Researcher: The target is the bacterial transcriptional activator HlyU: MPYLKGAPMNLQEMEKNSAKAVVLLKAMANERRLQILCMLLDNELSVGELSSRLELSQSALSQHLAWLRRDGLVNTRKEAQTVFYTLSSTEVKAMIELLHRLYCQANQ

The starting antibody Fv, numbered sequentially along its heavy (HC) and light (LC) chains, is: VH: QVQLQQWGAGLLKPSETLSLTCAVYGGSIFARLWSWIRQPPGKGLEWIGEILPGVKPYYNPSLKSRVTMSVDTSKNQFSLKVSSVTAADTAVYFCARSRKYYRGMGVWGKGTTVTVSS VL: QSVLTQPPSASGTPGQRVSISCSGSSSNIGRNDVWWYQQLPGTAPKLLIFRNNKRPSGVPDRFSGSKSGTSASLAISGLRSEDEADYYCAALDSSNYAVVFGTGTKVTVL

The two are predicted to dock like this:
């Protein structure tokens, strides 16, 4: 009966999945947030490192990081007074890897 | 299983430019922190700098005025240049990559000996 | 030109415990993770400890790290002849985002 176990996906499930996708796409649809996510793809970086490398004020960076935290796309770890960020979303990682393949590797 | 192979001229005269290249095999250069480290004969390790592709590199402040690092994504390579060398730049030079999710340098090249003649 | 301070040497007999100190500042060890590297003679360094006290796969549990304030320590328990090497601590310095290495400690197994 494996076919019947997967068959009854209702409209509410489809709408919920689309809403989750839109949340992720909206979080990525900002040049600065996309840069932050790219830097965090396989790395752990502090707020200071992100601010300095992107040449953003810490207040501007904090707003972007708050958005990413609210949407569950990043995790934090505290070491003494330093806050480190990592990417938590497998979907964001997959999207960045896809964009890299489509736009960067295709020219090669 | 990423491997790093490095090369460049090993004997230089004072005032010349040191140029080293590190090629990445078994993985992509994308989305990682890539470093150069040197070790003068009989001395300790000195970090030269690190680069994240597409982002401005960071350099050791004591070397910053003479150091340039770059990435060539089409060749899967990254490079180091040190201008105006002196005998003090004589060292073994290593390239290295961070571990996934950790700042430690987990993969190292075998080193290139650079000698600046007096 | 920041540097982390380590004793130049440490020694012990097989089976003993050897500890290596690493002294830094509030801008490096005081704010950031400490790494330790082992460098066997004639070879490239190898990552031994990350995040103060974590071991990469393949590093024996007789190697341990700790951190307190602006100082860190590497301990080698059950010392073996193959542990004879140079050991370096390292940390990011938050004042300039440069990595600083320790001065290095040569461990000799007597």
């Amino acid at each position: 009966m494996p076919y019947l176990k997967g068959a009854p996906m209702n409209l509410q499930e489809m709408e919920k999945n689309s809403a989750k996708a839109v949340v992720l796409l909206k979080a990525m649809a900002n040049e600065r947030r996309l840069q932050i996510l790219c830097m965090l793809l396989d790395n752990e970086l502090s707020v200071g490192e992100l601010s300095s490398r992107l040449e953003l004020s810490q207040s501007a960076l904090s707003q972007h990081l708050a958005w990413l935290r609210r949407d569950g796309l990043v995790n934090t770890r505290k070491e003494a007074q330093t806050v480190f960020y990592t990417l938590s979303s497998t979907e964001v990682k997959a999207m960045i890897e896809l964009l890299h393949r489509l736009y960067c590797q295709a020219n090669q | 299983q990423v491997q790093l192979q490095q090369w460049g001229a090993g004997l230089l005269k004072p005032s010349e430019t040191l140029s080293l290249t590190c090629a990445v095999y078994g993985g992509s250069i994308f989305a990682r922190l890539w470093s150069w480290i040197r070790q003068p004969p009989g001395k300790g390790l000195e970090w030269i700098g690190e680069i994240l592709p597409g982002v401005k590199p960071y350099y050791n402040p004591s070397l910053k005025s003479r150091v340039t690092m770059s990435v060539d994504t089409s060749k899967n390579q990254f490079s180091l240049k040190v201008s105006s060398v002196t005998a003090a730049d004589t060292a073994v030079y290593f390239c290295a990559r961070s571990r996934k999710y950790y700042r430690g340098m987990g993969v190292w090249g075998k080193g290139t000996t650079v000698t600046v003649s007096s | 030109q920041s540097v982390l301070t380590q004793p130049p040497s440490a020694s012990g007999t097989p089976g003993q415990r050897v500890s290596i100190s690493c002294s830094g500042s509030s801008s490096n060890i005081g704010r950031n993770d400490v790494w330790w590297y082992q460098q066997l003679p004639g070879t490239a360094p190898k990552l031994l400890i990350f995040r103060n006290n974590k071991r990469p796969s393949g590093v024996p549990d007789r190697f341990s790290g700790s951190k307190s304030g602006t100082s860190a320590s590497l301990a080698i328990s059950g010392l073996r002849s193959e542990d004879e090497a140079d050991y370096y601590c390292a940390a990011l310095d938050s004042s300039n985002y440069a990595v600083v290495f320790g001065t290095g400690t040569k461990v000799t197994v007597l």

Modeller: All structures and binding effects here are predictions, so experiments might show something different.

Researcher: HC Lys56, in CDR-H2, forms a salt bridge with target Glu55. Assuming HC p.Lys56His were built, would it bind better than the starting design?

Modeller: Probably not; it is predicted to fall far short, with no reliable binding pose. Histidine is shorter than lysine and mostly neutral, so it likely cannot maintain that salt bridge.

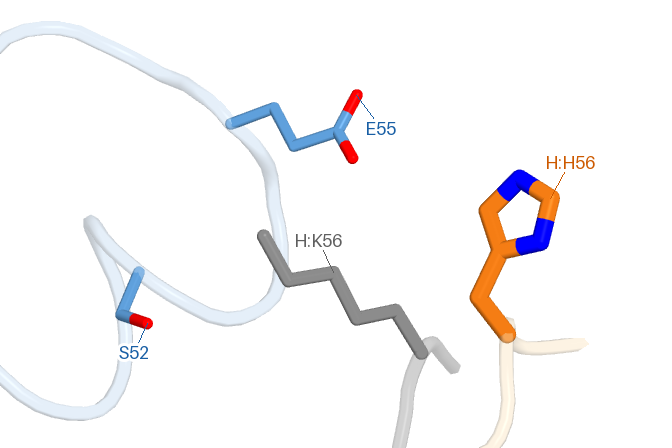
HC p.Lys56His is shown near target Ser52 and Glu55, with the old side chain gray, the new one orange and target residues blue. Each close-up shows one of several predicted models, with close polar atoms joined by dashes; the discussion ignores those that don't recur across predictions.

Researcher: Next is LC p.Asp33Lys/p.Arg51Tyr. Asp33 pairs with target Arg77 near the acidic Glu44 and Glu79, while Arg51 pairs with Glu44 and lies against the like-charged Arg77. My colleague wonders which way binding moves. Your opinion?

Modeller: Predicted binding is far poorer, and the pose is uncertain. Removing two salt bridges probably outweighs any relief from repulsion, though the substitutions' effects cannot be separated.

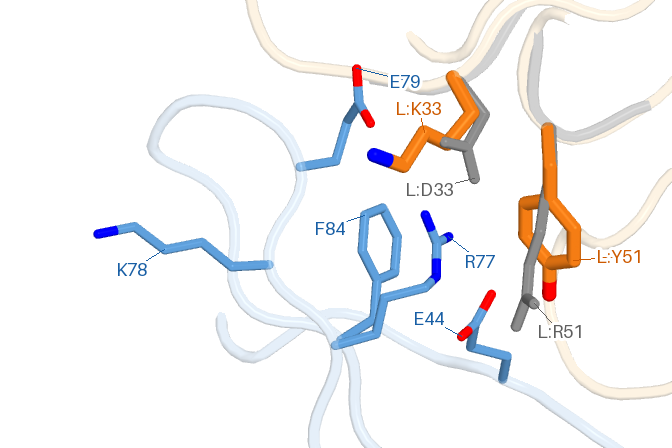
LC p.Asp33Lys/p.Arg51Tyr is overlaid on the earlier pose beside target Glu44, Arg77 and Glu79.

Researcher: HC Phe30, in CDR-H1, rests against target Leu41, Ile96 and His100. Would you classify binding after HC p.Phe30Leu as increased, decreased or unchanged?

Modeller: Decreased, in the prediction. Leucine touches target His100 and Gln105 but loses Leu41 and Ile96. Although HC Lys100 no longer sits near the like-charged target Lys93, that apparently cannot make up for the ring's broader hydrophobic contact.

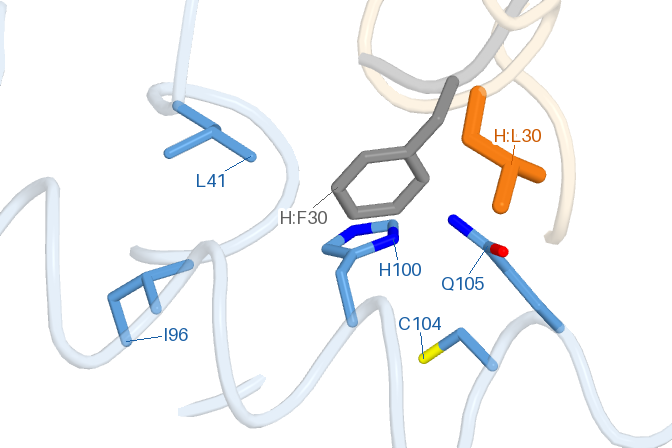
HC p.Phe30Leu appears with target Leu41, Ile96, His100 and Gln105.

Researcher: LC Asn32 grazes target Glu79, Thr82 and Phe84. LC Tyr97 covers target Gly48, Glu49 and Ser52 and hydrogen-bonds to the Gly48 backbone. How does LC p.Asn32Ser/p.Tyr97Pro look for binding?

Modeller: Poor; modelled binding deteriorates, and no dependable pose emerges. I suspect the loss of tyrosine's ring and hydroxyl against that target helix, but the serine may contribute.

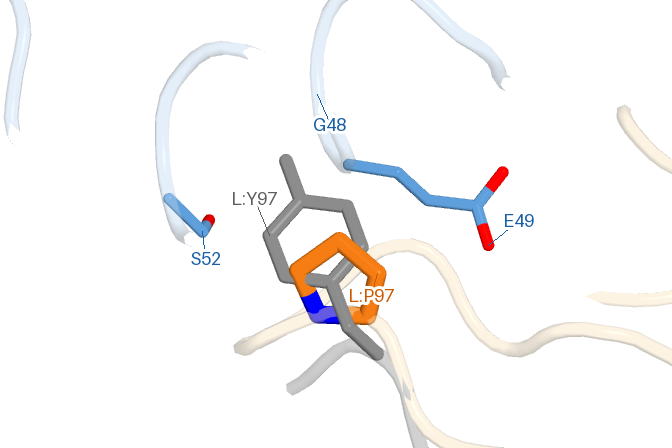
LC p.Tyr97Pro is drawn beside target Gly48, Glu49 and Ser52.

Researcher: HC Leu52 contacts target Met39, and LC Asp33 pairs with target Arg77. If HC p.Leu52Met/LC p.Asp33Lys were built, would it beat the running best?

Modeller: Probably not; computed binding is much weaker, with no clear placement. Lysine might seem suited to the nearby target glutamates, but it would also face the positive Arg77. Both designs containing it fare badly, although neither tests it alone.

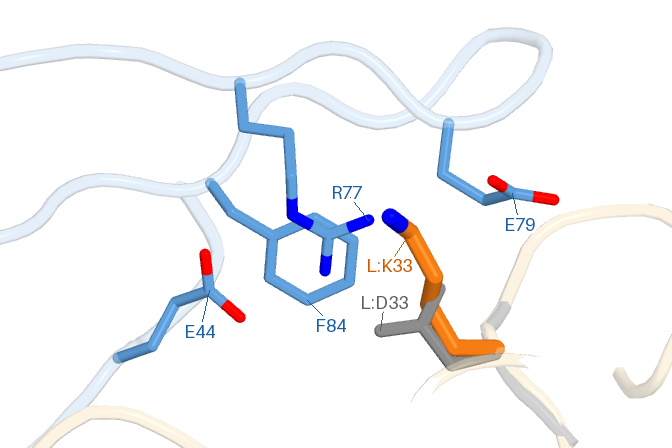
LC p.Asp33Lys is superimposed on the earlier pose near target Glu44, Arg77 and Glu79.

Researcher: HC p.Phe30Ile replaces the ring lying against target Leu41, Ile96 and His100. What should I tell a colleague who asks how it compares with the running best?

Modeller: That it is expected to bind more weakly. Its contacts are uncertain, but with leucine also falling short, hydrophobicity alone seems insufficient. The ring's size or flat shape probably matters.

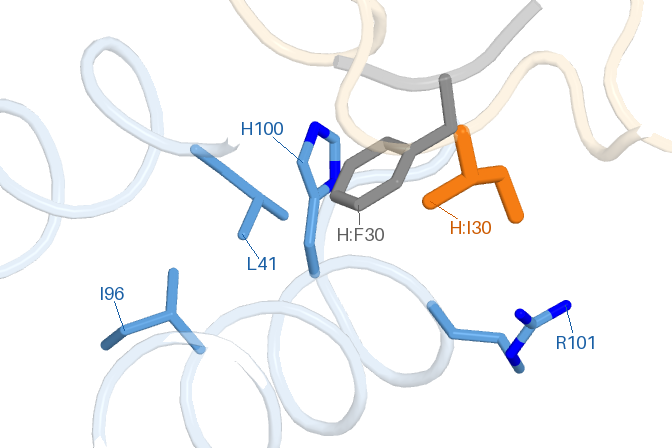
HC p.Phe30Ile is shown with target Leu41, Ile96 and His100.

Researcher: HC Arg32 makes a salt bridge to target Asp42, while LC Gly30 just brushes target Ala80. Classify the effect of HC p.Arg32His/LC p.Gly30Met on binding.

Modeller: Greatly decreased, by prediction, and without a trustworthy pose. Histidine probably gives up the charge pair, while methionine could crowd or reshape CDR-L1. Either could be responsible.

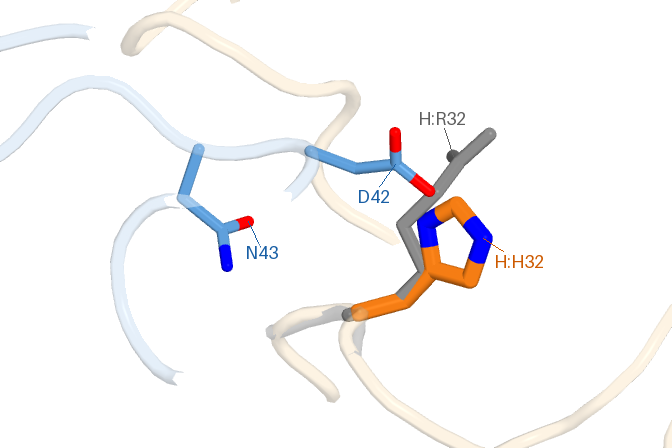
HC p.Arg32His is laid onto the earlier pose beside target Asp42 and Asn43.

Researcher: LC p.Asp33Pro changes only the aspartate that pairs with target Arg77 near Glu44 and Glu79. How does that look?

Modeller: Very poor; predicted binding drops sharply, and the pose is unresolved. Proline removes the charge and constrains the backbone, so the cost could lie in the salt bridge, the loop's shape or both.

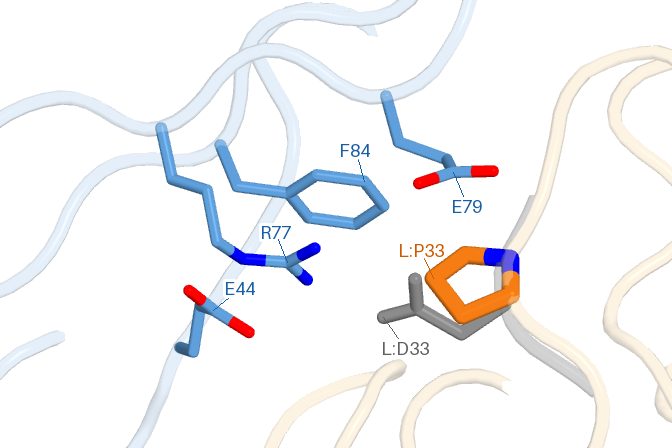
LC p.Asp33Pro is overlaid on the earlier pose with target Glu44, Arg77 and Glu79.

Researcher: HC Tyr101, in CDR-H3, leans on target Asp42, and their backbones share a hydrogen bond. Would HC p.Tyr101Asn, once built, outperform the running best?

Modeller: Most likely, yes. Predicted binding improves, making this the running best. The backbone bond survives, while the packing against Asp42 goes. Elsewhere, HC Ser74 gains contact with target Gln108, and LC Arg31 loses its hydrogen bond to target Gln81. A smaller polar residue may suit this polar target loop, but the contacts do not clearly explain the gain.

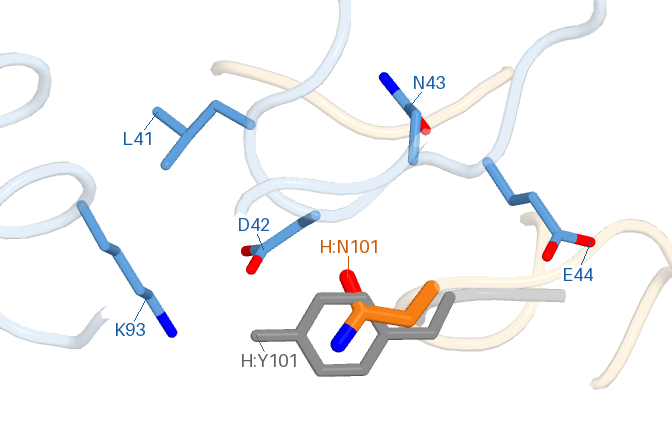
HC p.Tyr101Asn appears beside target Asp42, Asn43 and Glu44.

Researcher: With HC Asn101 carried forward, HC Phe30 touches target Leu41 and His100. My colleague asks whether HC p.Phe30Gln helps or hurts. What is your view?

Modeller: It hurts predicted binding badly, leaving no credible pose. Glutamine's polar amide is probably a poor partner for Leu41 and, like leucine and isoleucine, it offers no aromatic face.

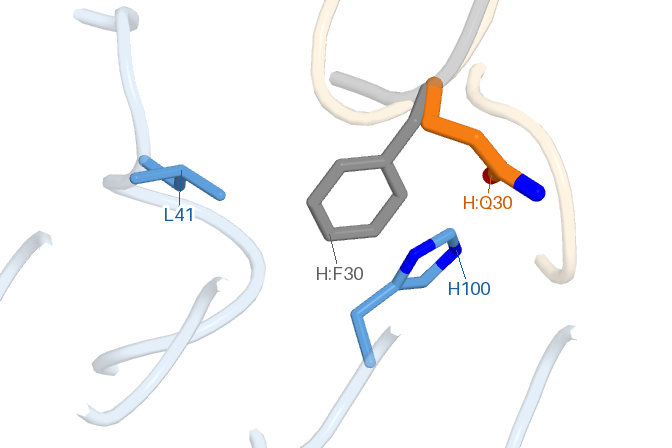
HC p.Phe30Gln is placed on the earlier pose near target Leu41 and His100.

Researcher: HC Asn101 bonds to the backbone of target Asp42, and LC Tyr97 lies across target Gly48, Glu49 and Ser52. How would you classify binding with HC p.Asn101Tyr/LC p.Tyr97Gly?

Modeller: Sharply decreased in the prediction, with the new contacts uncertain. This reverses the favorable HC substitution and strips LC position 97 of its side chain, so both probably contribute. HC Asn101 stays.

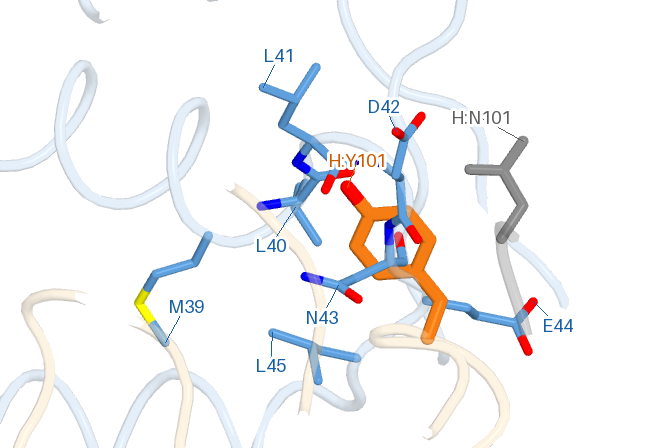
HC p.Asn101Tyr is superimposed on the earlier pose beside target Leu41, Asp42 and Asn43.

Researcher: HC Pro53 has no consistent target contact. LC Arg51, in CDR-L2, pairs with target Glu44 while pressing against target Arg77. How does HC p.Pro53Leu/LC p.Arg51His look?

Modeller: Promising: modelled binding improves, and both substitutions join the running best. LC His51 hydrogen-bonds to Glu44 and Arg77 and still rests on Arg77, plausibly keeping polar contact without the repulsion between arginines. HC Leu53 makes no steady contact but might alter CDR-H2, so neither earns sole credit.

Elsewhere, HC Leu52 gains contact with target Arg53, and HC Asn101 bonds to the backbone of target Asn43. HC Phe30 trades target Leu41 for Gln105, and HC Ser74 leaves target Gln108.

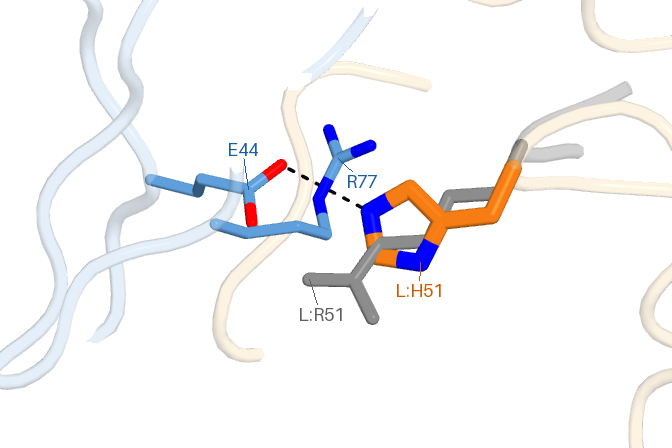
LC p.Arg51His is drawn with target Glu44 and Arg77.

Researcher: HC Ala31 now sits against target Leu41 and Asp42, and HC Tyr102 skims target Asp42 and Glu44. Assuming HC p.Ala31Ser/p.Tyr102Lys were made, would it beat the running best?

Modeller: Probably not; it is predicted to fall well short, with no settled pose. Serine may suit Leu41 less well, or the tyrosine may support CDR-H3. Nearby acidic residues evidently do not guarantee a gain from adding lysine.

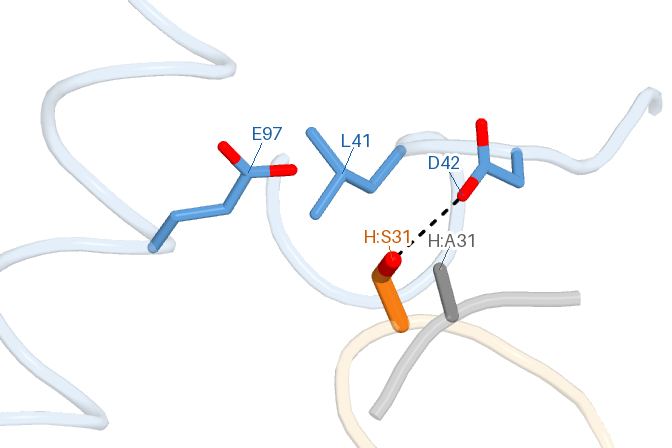
HC p.Ala31Ser is shown near target Leu41, Asp42 and Glu97.

Researcher: HC p.Tyr102Arg/LC p.Asp33Tyr replaces that same lightly contacting tyrosine, plus the aspartate that pairs with target Arg77 and touches Glu79. My colleague would value your opinion on its binding.

Modeller: It is expected to be far weaker, and its placement is unreliable. Losing the Arg77 salt bridge is an explanation consistent with every LC Asp33 replacement, though removing HC Tyr102 may also cost something.

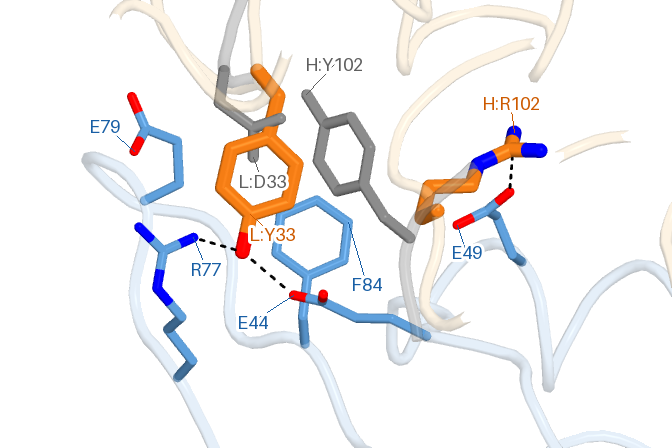
HC p.Tyr102Arg/LC p.Asp33Tyr appears with target Glu44, Glu49, Arg77 and Glu79.

Researcher: HC Tyr58, in CDR-H2, hydrogen-bonds to target Ser52 and lies along target Arg53. Is binding increased, decreased or unchanged by HC p.Tyr58Leu?

Modeller: About unchanged, as predicted, so the running best keeps tyrosine. Leucine retains the Arg53 contact without the Ser52 bond, and LC Tyr97 loses its bond to target Gly48. Packing may matter more than the hydroxyl at HC position 58.

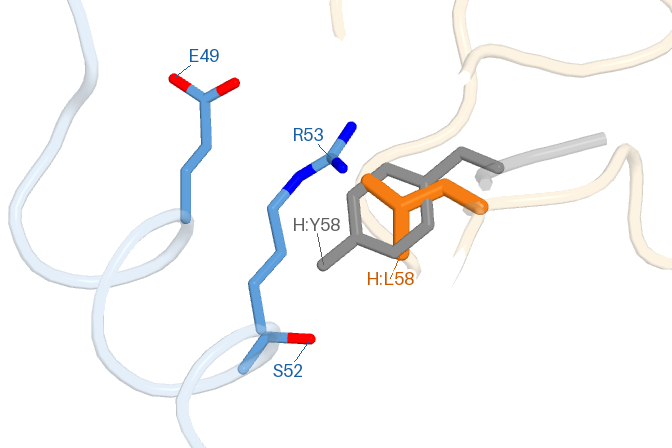
HC p.Tyr58Leu is drawn beside target Glu49, Ser52 and Arg53.

Researcher: Which design is best overall?

Modeller: The one carrying HC p.Pro53Leu/p.Tyr101Asn and LC p.Arg51His. It is predicted to bind far better than the start, with moderate confidence in its interface: VH: QVQLQQWGAGLLKPSETLSLTCAVYGGSIFARLWSWIRQPPGKGLEWIGEILLGVKPYYNPSLKSRVTMSVDTSKNQFSLKVSSVTAADTAVYFCARSRKNYRGMGVWGKGTTVTVSS VL: QSVLTQPPSASGTPGQRVSISCSGSSSNIGRNDVWWYQQLPGTAPKLLIFHNNKRPSGVPDRFSGSKSGTSASLAISGLRSEDEADYYCAALDSSNYAVVFGTGTKVTVL

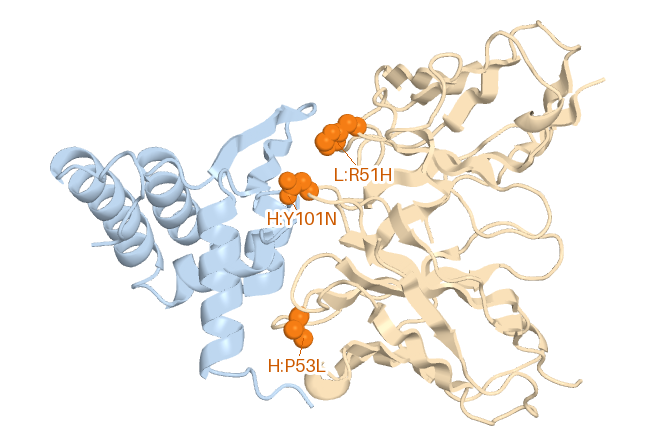
The whole final complex shows the target in pale blue, the binder in pale orange and side chains that differ from the start as orange spheres.

Researcher: What does this target want from a binder?

Modeller: The predictions favor keeping complementary charges: HC Lys56 opposite target Glu55, LC Asp33 opposite target Arg77 and, less certainly, HC Arg32 opposite target Asp42. Salt bridges from HC Glu50, HC Arg103 and LC Lys67 to target Arg53, Glu49 and Glu79, respectively, persist but are untested.

They also favor an aromatic ring at HC 30 and probably LC 97, while either tyrosine or leucine supplies the packing at HC 58. Small, polar asparagine is preferred to tyrosine at HC 101, and a hydrogen-bonding histidine at LC 51 does well together with leucine at HC 53.

They argue against aliphatic or amide replacements for HC Phe30, and against giving up LC Asp33 merely because target glutamates lie nearby. That patch mixes positive and negative charges, so a side chain there probably has to accommodate both.